# Tuning a nanobody against an Aspergillus flavus cupin domain

The target is an (S)-ureidoglycine aminohydrolase cupin domain-containing protein from Aspergillus flavus, possibly just one domain of it, and the binder is a 126-residue nanobody. All structures and outcomes here are model predictions, plausible but not checked by experiment.

Target sequence: MSVGFSHHANADKDNAEKPISCDFFRLEKGSPLVHTYMCDEMKIITKGEFQISDETGQTVSAKPGDVFYFPRGTKATYTTESYGVGFYVWLFHSRRSDEC

Starting nanobody: QVQLQESGGGLVQAGGSLRLSCAASGGTFSTGNMAWFRQAPGKAREFAAGINWYLGYTDYEDSVKGRFTISRDNAKNTMYLQMNSLKPEDTAVYYCAATPGIYLVNLDDESKYNYWGKGTQVTVSS

Predicted structure:
């Protein structure tokens, strides 16, 4: 996922096969962000707000403190009327792949 | 569209037990959160217990911890609330509620629930 800034970290020294990784992302008001999750991901909203939609059009209003779980293969659409910031954590499911 | 039907409410003496049921039909339900909210006379509706279908964890309001147990039967698309050691303060209309999808993990935010049952009355006499 490409965002405005990133603090990528991972624990590959402790588990090179499935290192845990984390990052922050920020979205400004504008075009929707459509993302397909290649890895299982946990995410918490830390600032601002989002509208998060699944492929069926069902939408959840997200605010700071809301936690989300996106299984691998999920496709989600993010919009915001202002901005939003999230912190997310994921694992690689396959060895030596940037993809899960 | 998801439809929710509560049952199992009634009148019970303090110290007694009841089991509430919430049958779900329609829509894609197996991946969302479900919860029981309750509203006592003259009070705001409040979270009582919730279950996350996909992650399989449960949460409870402090006043019911240890006395209430939420569970689900996937084959019947039914959530249950086992209420033990009932107190007069548990008197309320109990509402079953559900969220769509698997994304939200938090259980206790009433504003996130899109589908609601009609409620079932629980009355605990002293």
């Amino acid at each position: 996922m490409s965002v405005g800034f990133s603090h990528h970290a991972n624990a590959d020294k402790d588990n090179a096969e499935k290192p845990i990784s984390c990052d922050f992302f920020r979205l400004e008001k504008g075009s929707p962000l459509v993302h397909t999750y290649m890895c299982d991901e946990m995410k918490i909203i830390t600032k601002g707000e989002f509208q998060i939609s699944d492929e069926t059009g069902q939408t959840v209003s997200a605010k700071p403190g809301d936690v989300f779980y996106f299984p691998r293969g999920t496709k989600a659409t993010y919009t915001t009327e202002s901005y939003g910031v999230g912190f997310y954590v994921w694992l690689f499911h396959s060895r030596r792949s940037d993809e899960c | 569209q998801v439809q929710l039907q509560e049952s199992g409410g009634g009148l019970v003496q303090a110290g007694g037990s009841l089991r509430l049921s919430c049958a779900a039909s329609g829509g894609t339900f197996s991946t969302g959160n479900m919860a029981w909210f309750r509203q006592a006379p003259g009070k705001a509706r409040e979270f009582a217990a919730g279950i996350n279908w996909y992650l399989g964890y449960t949460d409870y309001e402090d006043s019911v911890k240890g006395r209430f147990t939420i569970s689900r039967d996937n084959a019947k698309n039914t959530m249950y609330l086992q209420m033990n050691s009932l107190k007069p303060e548990d008197t309320a209309v109990y509402y079953c509620a559900a969220t769509p999808g698997i994304y939200l993990v938090n259980l206790d935010d009433e504003s996130k629930y899109n589908y609601w049952g009609k409620g079932t009355q629980v009355t605990v006499s002293s």

Numbering runs sequentially along each chain, with no antibody scheme. Target residues are labelled as such, and all others are the binder's.

The starting design lays CDR3 along a target strand, with Y103 and V105 making backbone hydrogen bonds to target Y69 and V67. Between them, L104 rests on target F68, while N106 bonds to the backbone of target V67. D109 and K112 form salt bridges with target K63 and D66, respectively, and P100 meets target Q58. From CDR2, Y54 and L55 cover target Y69, with Y54 also reaching target P71.

Each variant is made from, and compared with, the best design so far, which I call the parent.

## 1. W53→T/T99→D

After W53→T/T99→D, the binder is predicted to lose a great deal of affinity relative to the parent. Neither original residue has a consistent target contact, yet the model can no longer place the binder reliably. Removing a large ring or adding a charge may disturb the loops, but the contacts don't explain it.

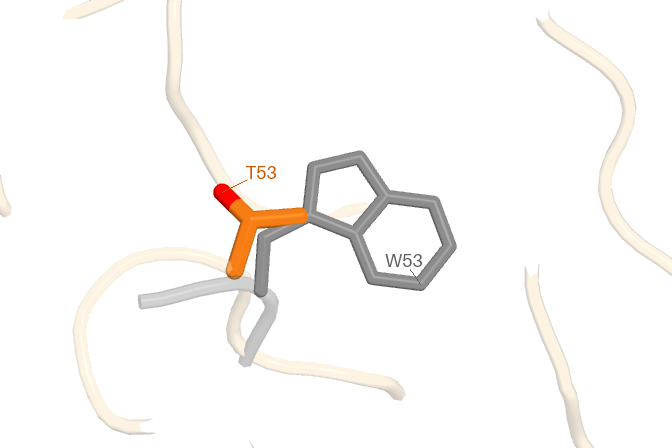
W53→T, with no target residue near enough to draw; in these close-ups the old side chain is gray, the new one orange and target residues blue. In every panel, a dashed line is a polar contact in that particular model; the text follows the consensus of the predictions, so the two can differ.

## 2. L104→S

For this binder, L104→S is expected to hinder binding severely. Leucine lies against target F68, and with serine no dependable pose emerges. A small polar side chain probably cannot cover that aromatic surface.

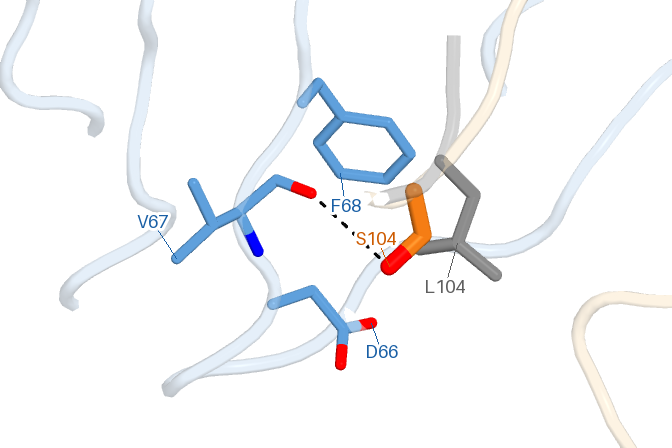
L104→S beside target D66, V67 and F68.

## 3. Y115→L

Versus the parent, Y115→L is predicted to bind worse. Tyrosine only grazes target Q58, and leucine loses that touch. So light a contact may not be the whole story, and the ring could also support the base of CDR3.

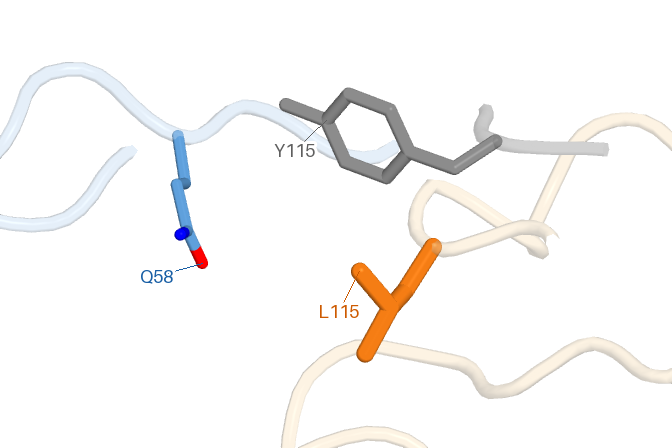
Y115→L near target Q58.

## 4. P100→L/L104→E

P100→L/L104→E brings a large predicted loss in affinity. The parent sets P100 against target Q58 and L104 against target F68, whereas the variant has no reliable placement. Glutamate beside an aromatic ring and the acidic target D66 looks unfavorable, though losing proline's rigidity could matter too.

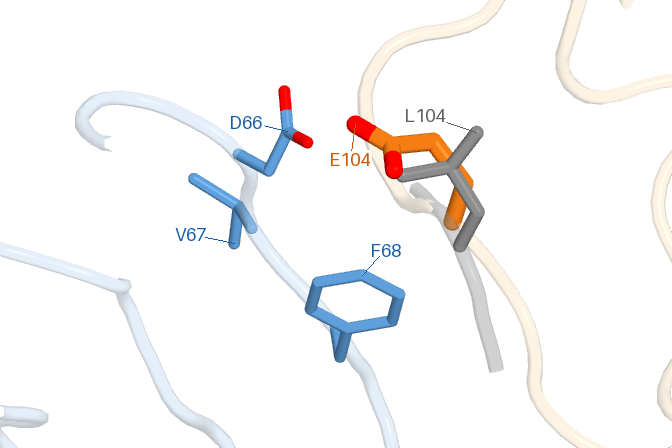
L104→E beside target D66, V67 and F68.

## 5. L104→Y/K112→P

L104→Y/K112→P hinders binding in the model. Tyrosine keeps target F68 and adds target V60 and D66. Proline, however, gives up lysine's salt bridge to target D66, its hydrogen bond to the target S61 backbone and its contact with target V60. Those losses may outweigh the ring's wider reach, but neither change is tested alone.

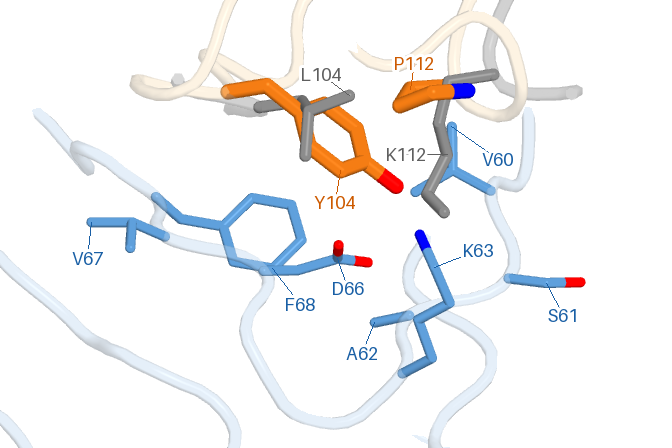
L104→Y/K112→P with target V60, S61, K63, D66 and F68.

## 6. T31→R/N114→K

Versus the parent, T31→R/N114→K is predicted to bind better, so both changes carry forward. Neither old residue engages the target consistently. R31 in CDR1 now brushes target E55, while K114 has no regular partner. Extra positive charge plausibly suits the acidic patch at target D54 and E55, although the credit belongs to the pair.

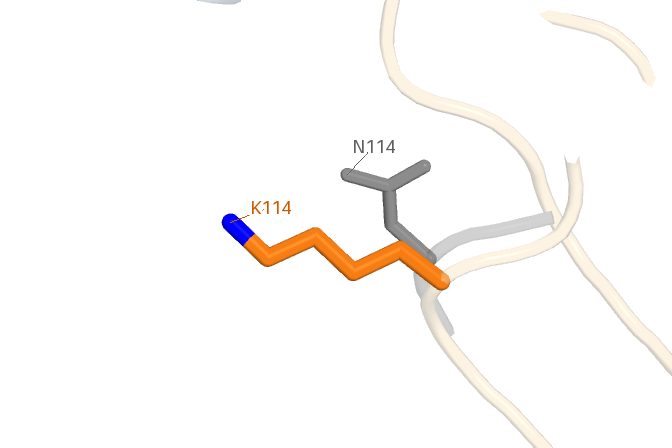
N114→K, with no target residue near enough to draw.

## 7. I102→M

After I102→M, the binder shows a computed gain in affinity, and this becomes the parent. Isoleucine contacts target D54 and Q58. Methionine keeps target D54 and trades target Q58 for the hydrophobic target I52 and V60. Its long, flexible chain seems to reach nonpolar surface that the branched one misses.

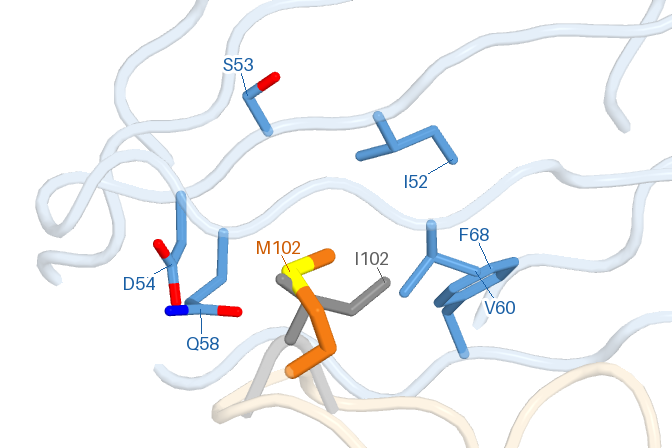
I102→M among target I52, D54, Q58 and V60.

## 8. N106→G/Y115→H

N106→G/Y115→H is predicted to hinder binding badly. In this parent, N106 hydrogen-bonds to the backbone of target G65 and V67 and leans on target D66. Glycine retains only a faint touch on target V67. Histidine at 115 skims target Q58 just as tyrosine does, so the lost hydrogen bonds are the likelier cause.

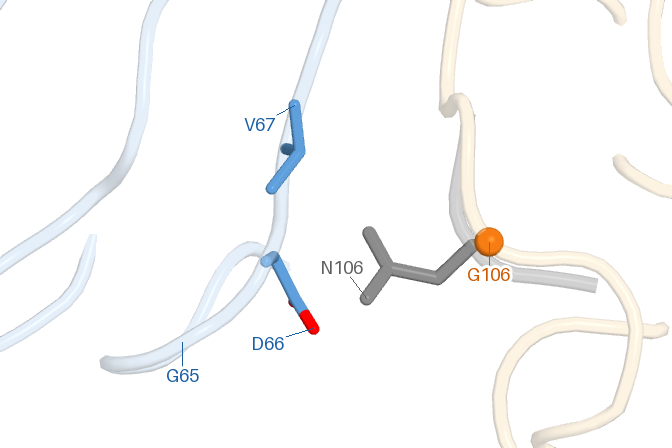
N106→G beside target G65, D66 and V67.

## 9. L55→P/L104→I

Versus the parent, L55→P/L104→I is expected to bind far worse. Proline loses L55's contact with target Y69. Residue 104 leaves target D66 and F68 for target M42, V67 and Y69, and bonds to the target V67 backbone. Meanwhile, M102 takes over Y103's backbone bond to target Y69, and Y54 loses target P71. CDR3 appears to have slipped by one residue along the strand, and either change could be responsible.

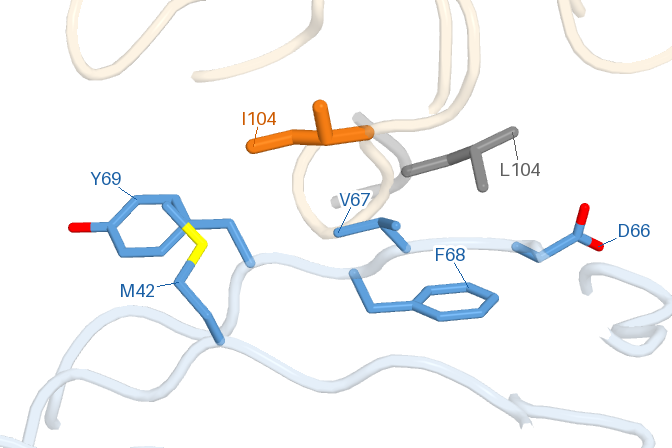
L104→I with target M42, D66, V67, F68 and Y69.

## 10. L104→F

After L104→F, predicted affinity falls far below the parent's. Phenylalanine still meets target F68 but loses target D66. Its neighbors suffer too: Y103 loses target T74, V105 loses target F68, and N106 loses its bond to target G65. The bulkier ring probably unsettles the loop's fit.

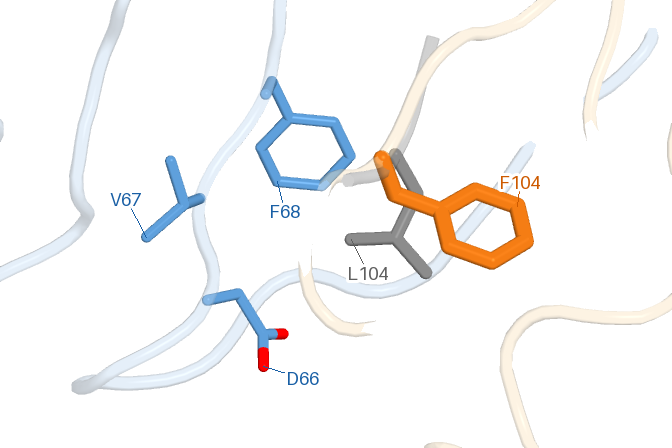
L104→F beside target D66, V67 and F68.

## 11. R31→Y

For this binder, R31→Y is predicted to hinder binding. In the current parent, arginine forms a salt bridge with target E55, whereas tyrosine simply rests against target D54. This suggests that positive charge serves the acidic patch better than an aromatic ring.

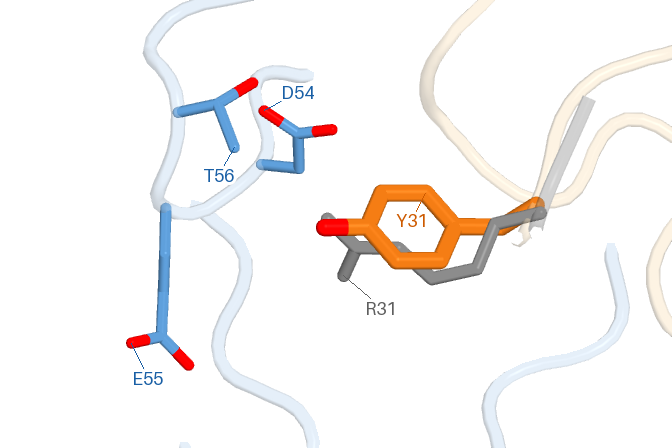
R31→Y near target D54, E55 and T56.

## 12. M102→L/K114→N

Versus the parent, M102→L/K114→N binds worse in the model. Leucine keeps target D54 but misses target I52 and V60, as isoleucine does, and asparagine loses lysine's light touch on target Q58. That fits a need for methionine's reach, though the lost charge may contribute.

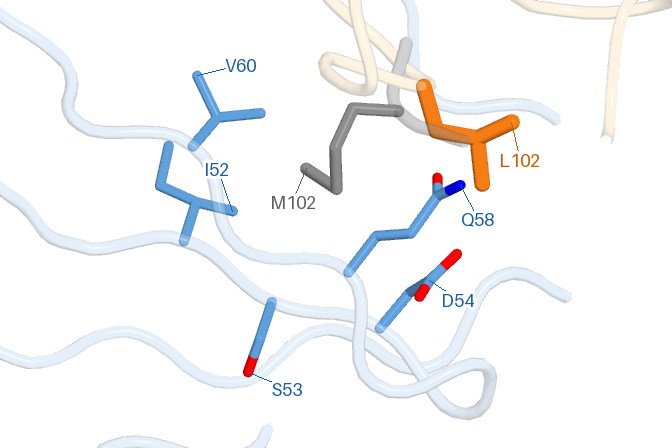
M102→L among target I52, D54, Q58 and V60.

## 13. Y103→V/L104→F

Y103→V/L104→F gives a predicted loss in affinity. Valine preserves the backbone bond and contact with target Y69, but not tyrosine's coverage of target F70, P71 and T74. F104 again loses target D66, while M102 loses target D54 and V105 loses target F68. New contacts from R31 to target P71, and from T99 and P100 to target Q58, may be why the drop is milder than with L104→F alone.

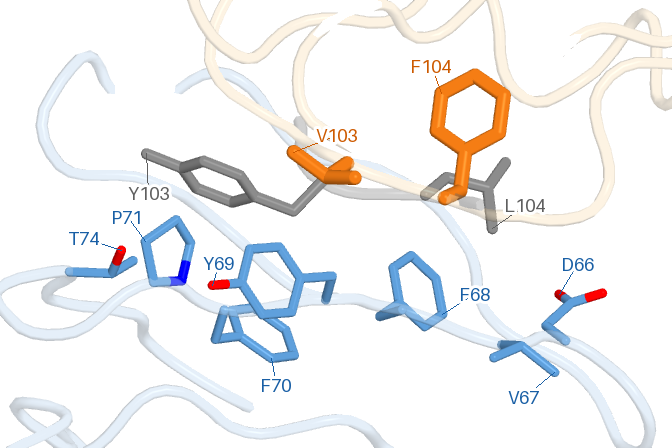
Y103→V/L104→F along target D66 through P71, with target T74.

## 14. V105→L

V105→L is predicted to help binding and joins the parent. Leucine keeps valine's backbone bond to target V67 and its contacts with target V67, F68 and Y69, and also reaches target M42. The extra carbon seems to fill more hydrophobic space without disturbing the strand pairing.

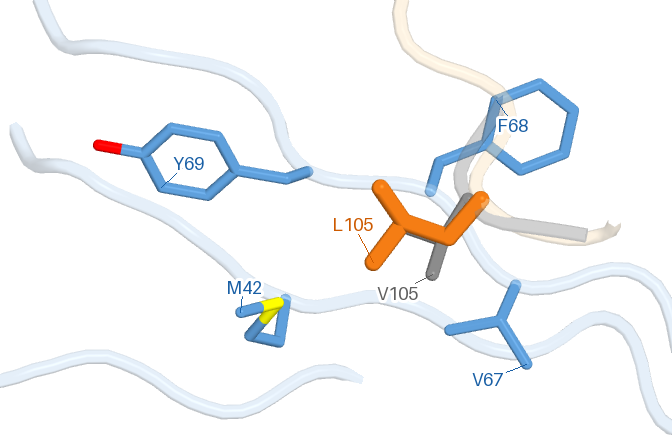
V105→L against target M42, V67, F68 and Y69.

## 15. L104→F

Versus the parent that now carries L105, L104→F is expected to bind far worse. The ring holds target F68 alone, and L105 comes away from target F68 and Y69. K112 and K114 gain contacts with target D66 and V60, respectively, apparently without compensating. Once more, phenylalanine seems to dislodge its neighbor.

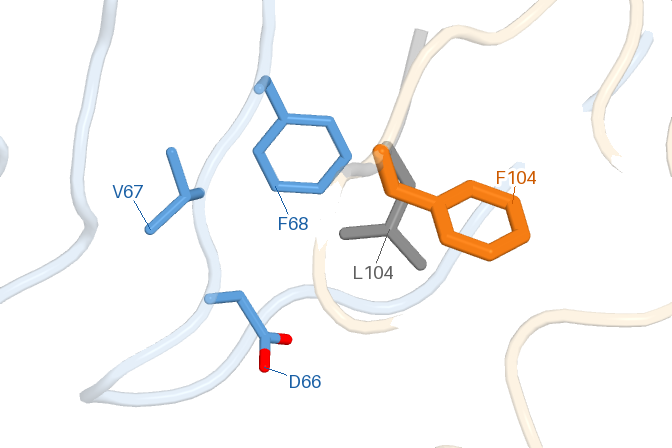
L104→F beside target D66, V67 and F68.

## 16. Y103→F

After Y103→F, predicted affinity is about level with the parent's, so tyrosine stays. Phenylalanine no longer leans on target Y69, but keeps the backbone bond to it and still covers target F70, P71 and T74. The hydroxyl therefore looks dispensable.

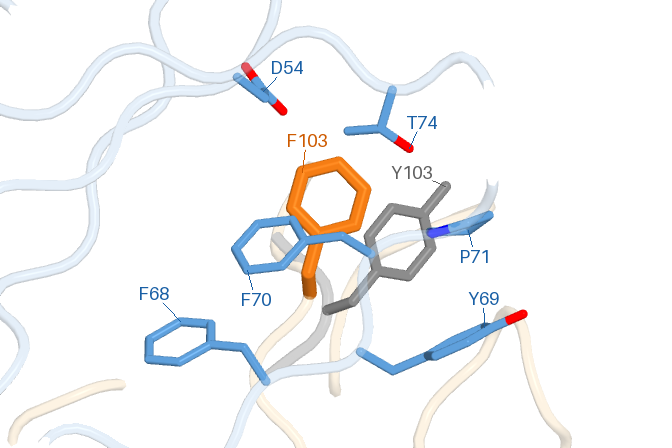
Y103→F with target Y69, F70, P71 and T74.

## 17. T99→L

For this binder, T99→L is computed to hinder binding. Threonine has no lasting target contact, while leucine reaches target Q58 and V60. P100 also gains a hydrogen bond to target Q58, and M102 meets target F68. However, Y54 loses target P71 and L105 loses target F68 and Y69, suggesting that the binder shifts at the expense of more useful contacts.

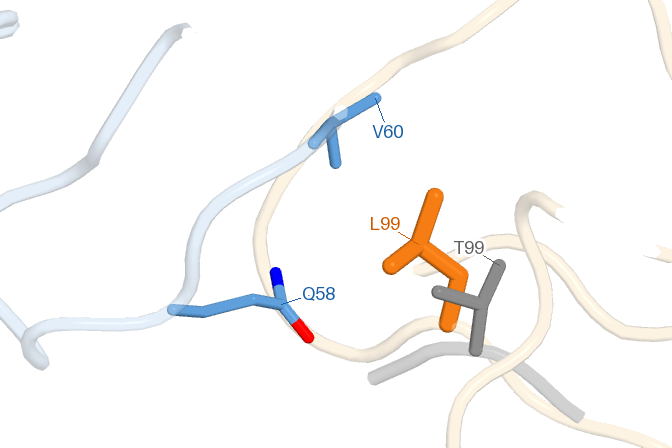
T99→L near target Q58 and V60.

## 18. Y103→R

Versus the parent, Y103→R is predicted to bind worse. Arginine keeps the backbone bond and target F70 and T74, and adds salt bridges to target D54 and E55. It gives up resting on target Y69 and P71, and M102 loses target D54. Those charge pairs apparently cannot replace an aromatic ring here.

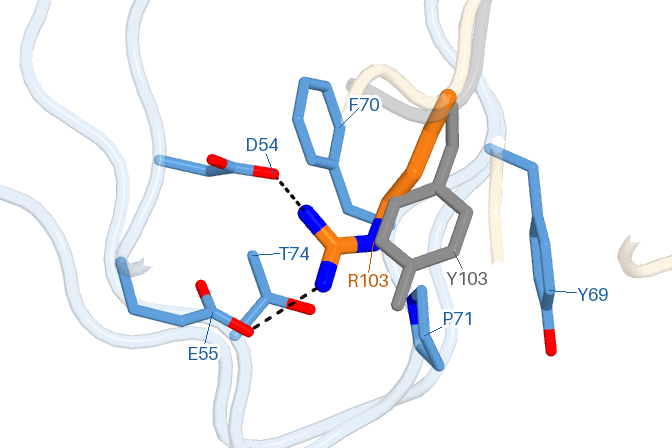
Y103→R with target D54, E55, Y69, F70, P71 and T74.

## 19. N106→K

After N106→K, the binder shows a large predicted loss in affinity. Lysine touches target V67, but loses the hydrogen bonds to the target G65 and V67 backbone and forms no salt bridge with target D66. As the glycine variant hints, asparagine's short amide seems well matched to this exposed backbone.

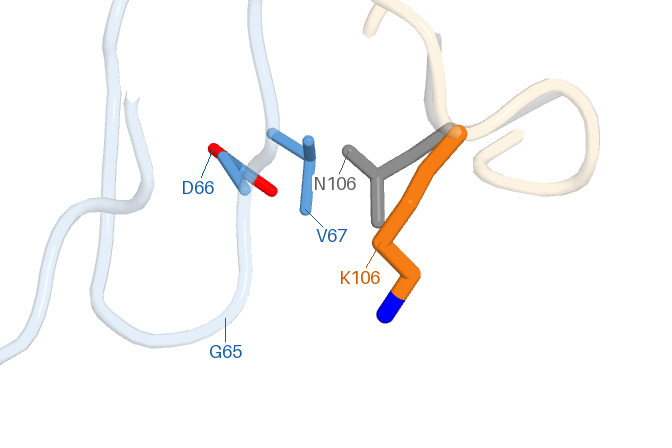
N106→K beside target G65, D66 and V67.

## The resulting design

The best design overall is variant 14, carrying T31→R/I102→M/V105→L/N114→K, and it is predicted to bind far better than the start, with a confidently modelled interface.

Final sequence: QVQLQESGGGLVQAGGSLRLSCAASGGTFSRGNMAWFRQAPGKAREFAAGINWYLGYTDYEDSVKGRFTISRDNAKNTMYLQMNSLKPEDTAVYYCAATPGMYLLNLDDESKYKYWGKGTQVTVSS

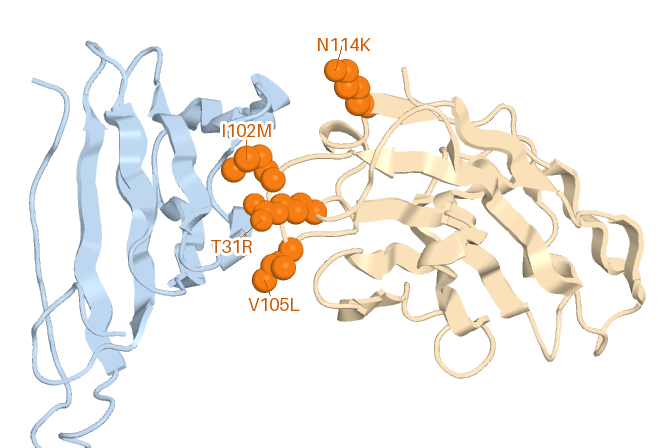
The whole final complex, with the target pale blue, the binder pale orange and side chains that differ from the start as orange spheres.

## What this target wants

The predictions favor an interface carried by CDR3 residues 102 to 106, held in register by backbone bonds from 103 to target Y69 and from 105 to target V67. Position 102 prefers flexible methionine, reaching target I52 and V60. Position 103 wants an aromatic ring, tyrosine or phenylalanine, over target F70, P71 and T74. Leucine suits both 104, against target F68, and 105, where it reaches target M42. Position 106 wants asparagine for the target backbone.

Around that core, the model favors arginine at 31 near target E55 and tyrosine at 115, while lysine's value at 114 is unresolved. The best design also retains Y54 and L55 on target Y69 and the salt bridges from D109 and K112, though none is tested alone.

The predictions argue against replacing L104 or N106, putting valine or arginine at 103, or disturbing W53 and T99 just because they lack target contacts. Above all, they discourage new contacts that come at the cost of CDR3's fit along the target strand.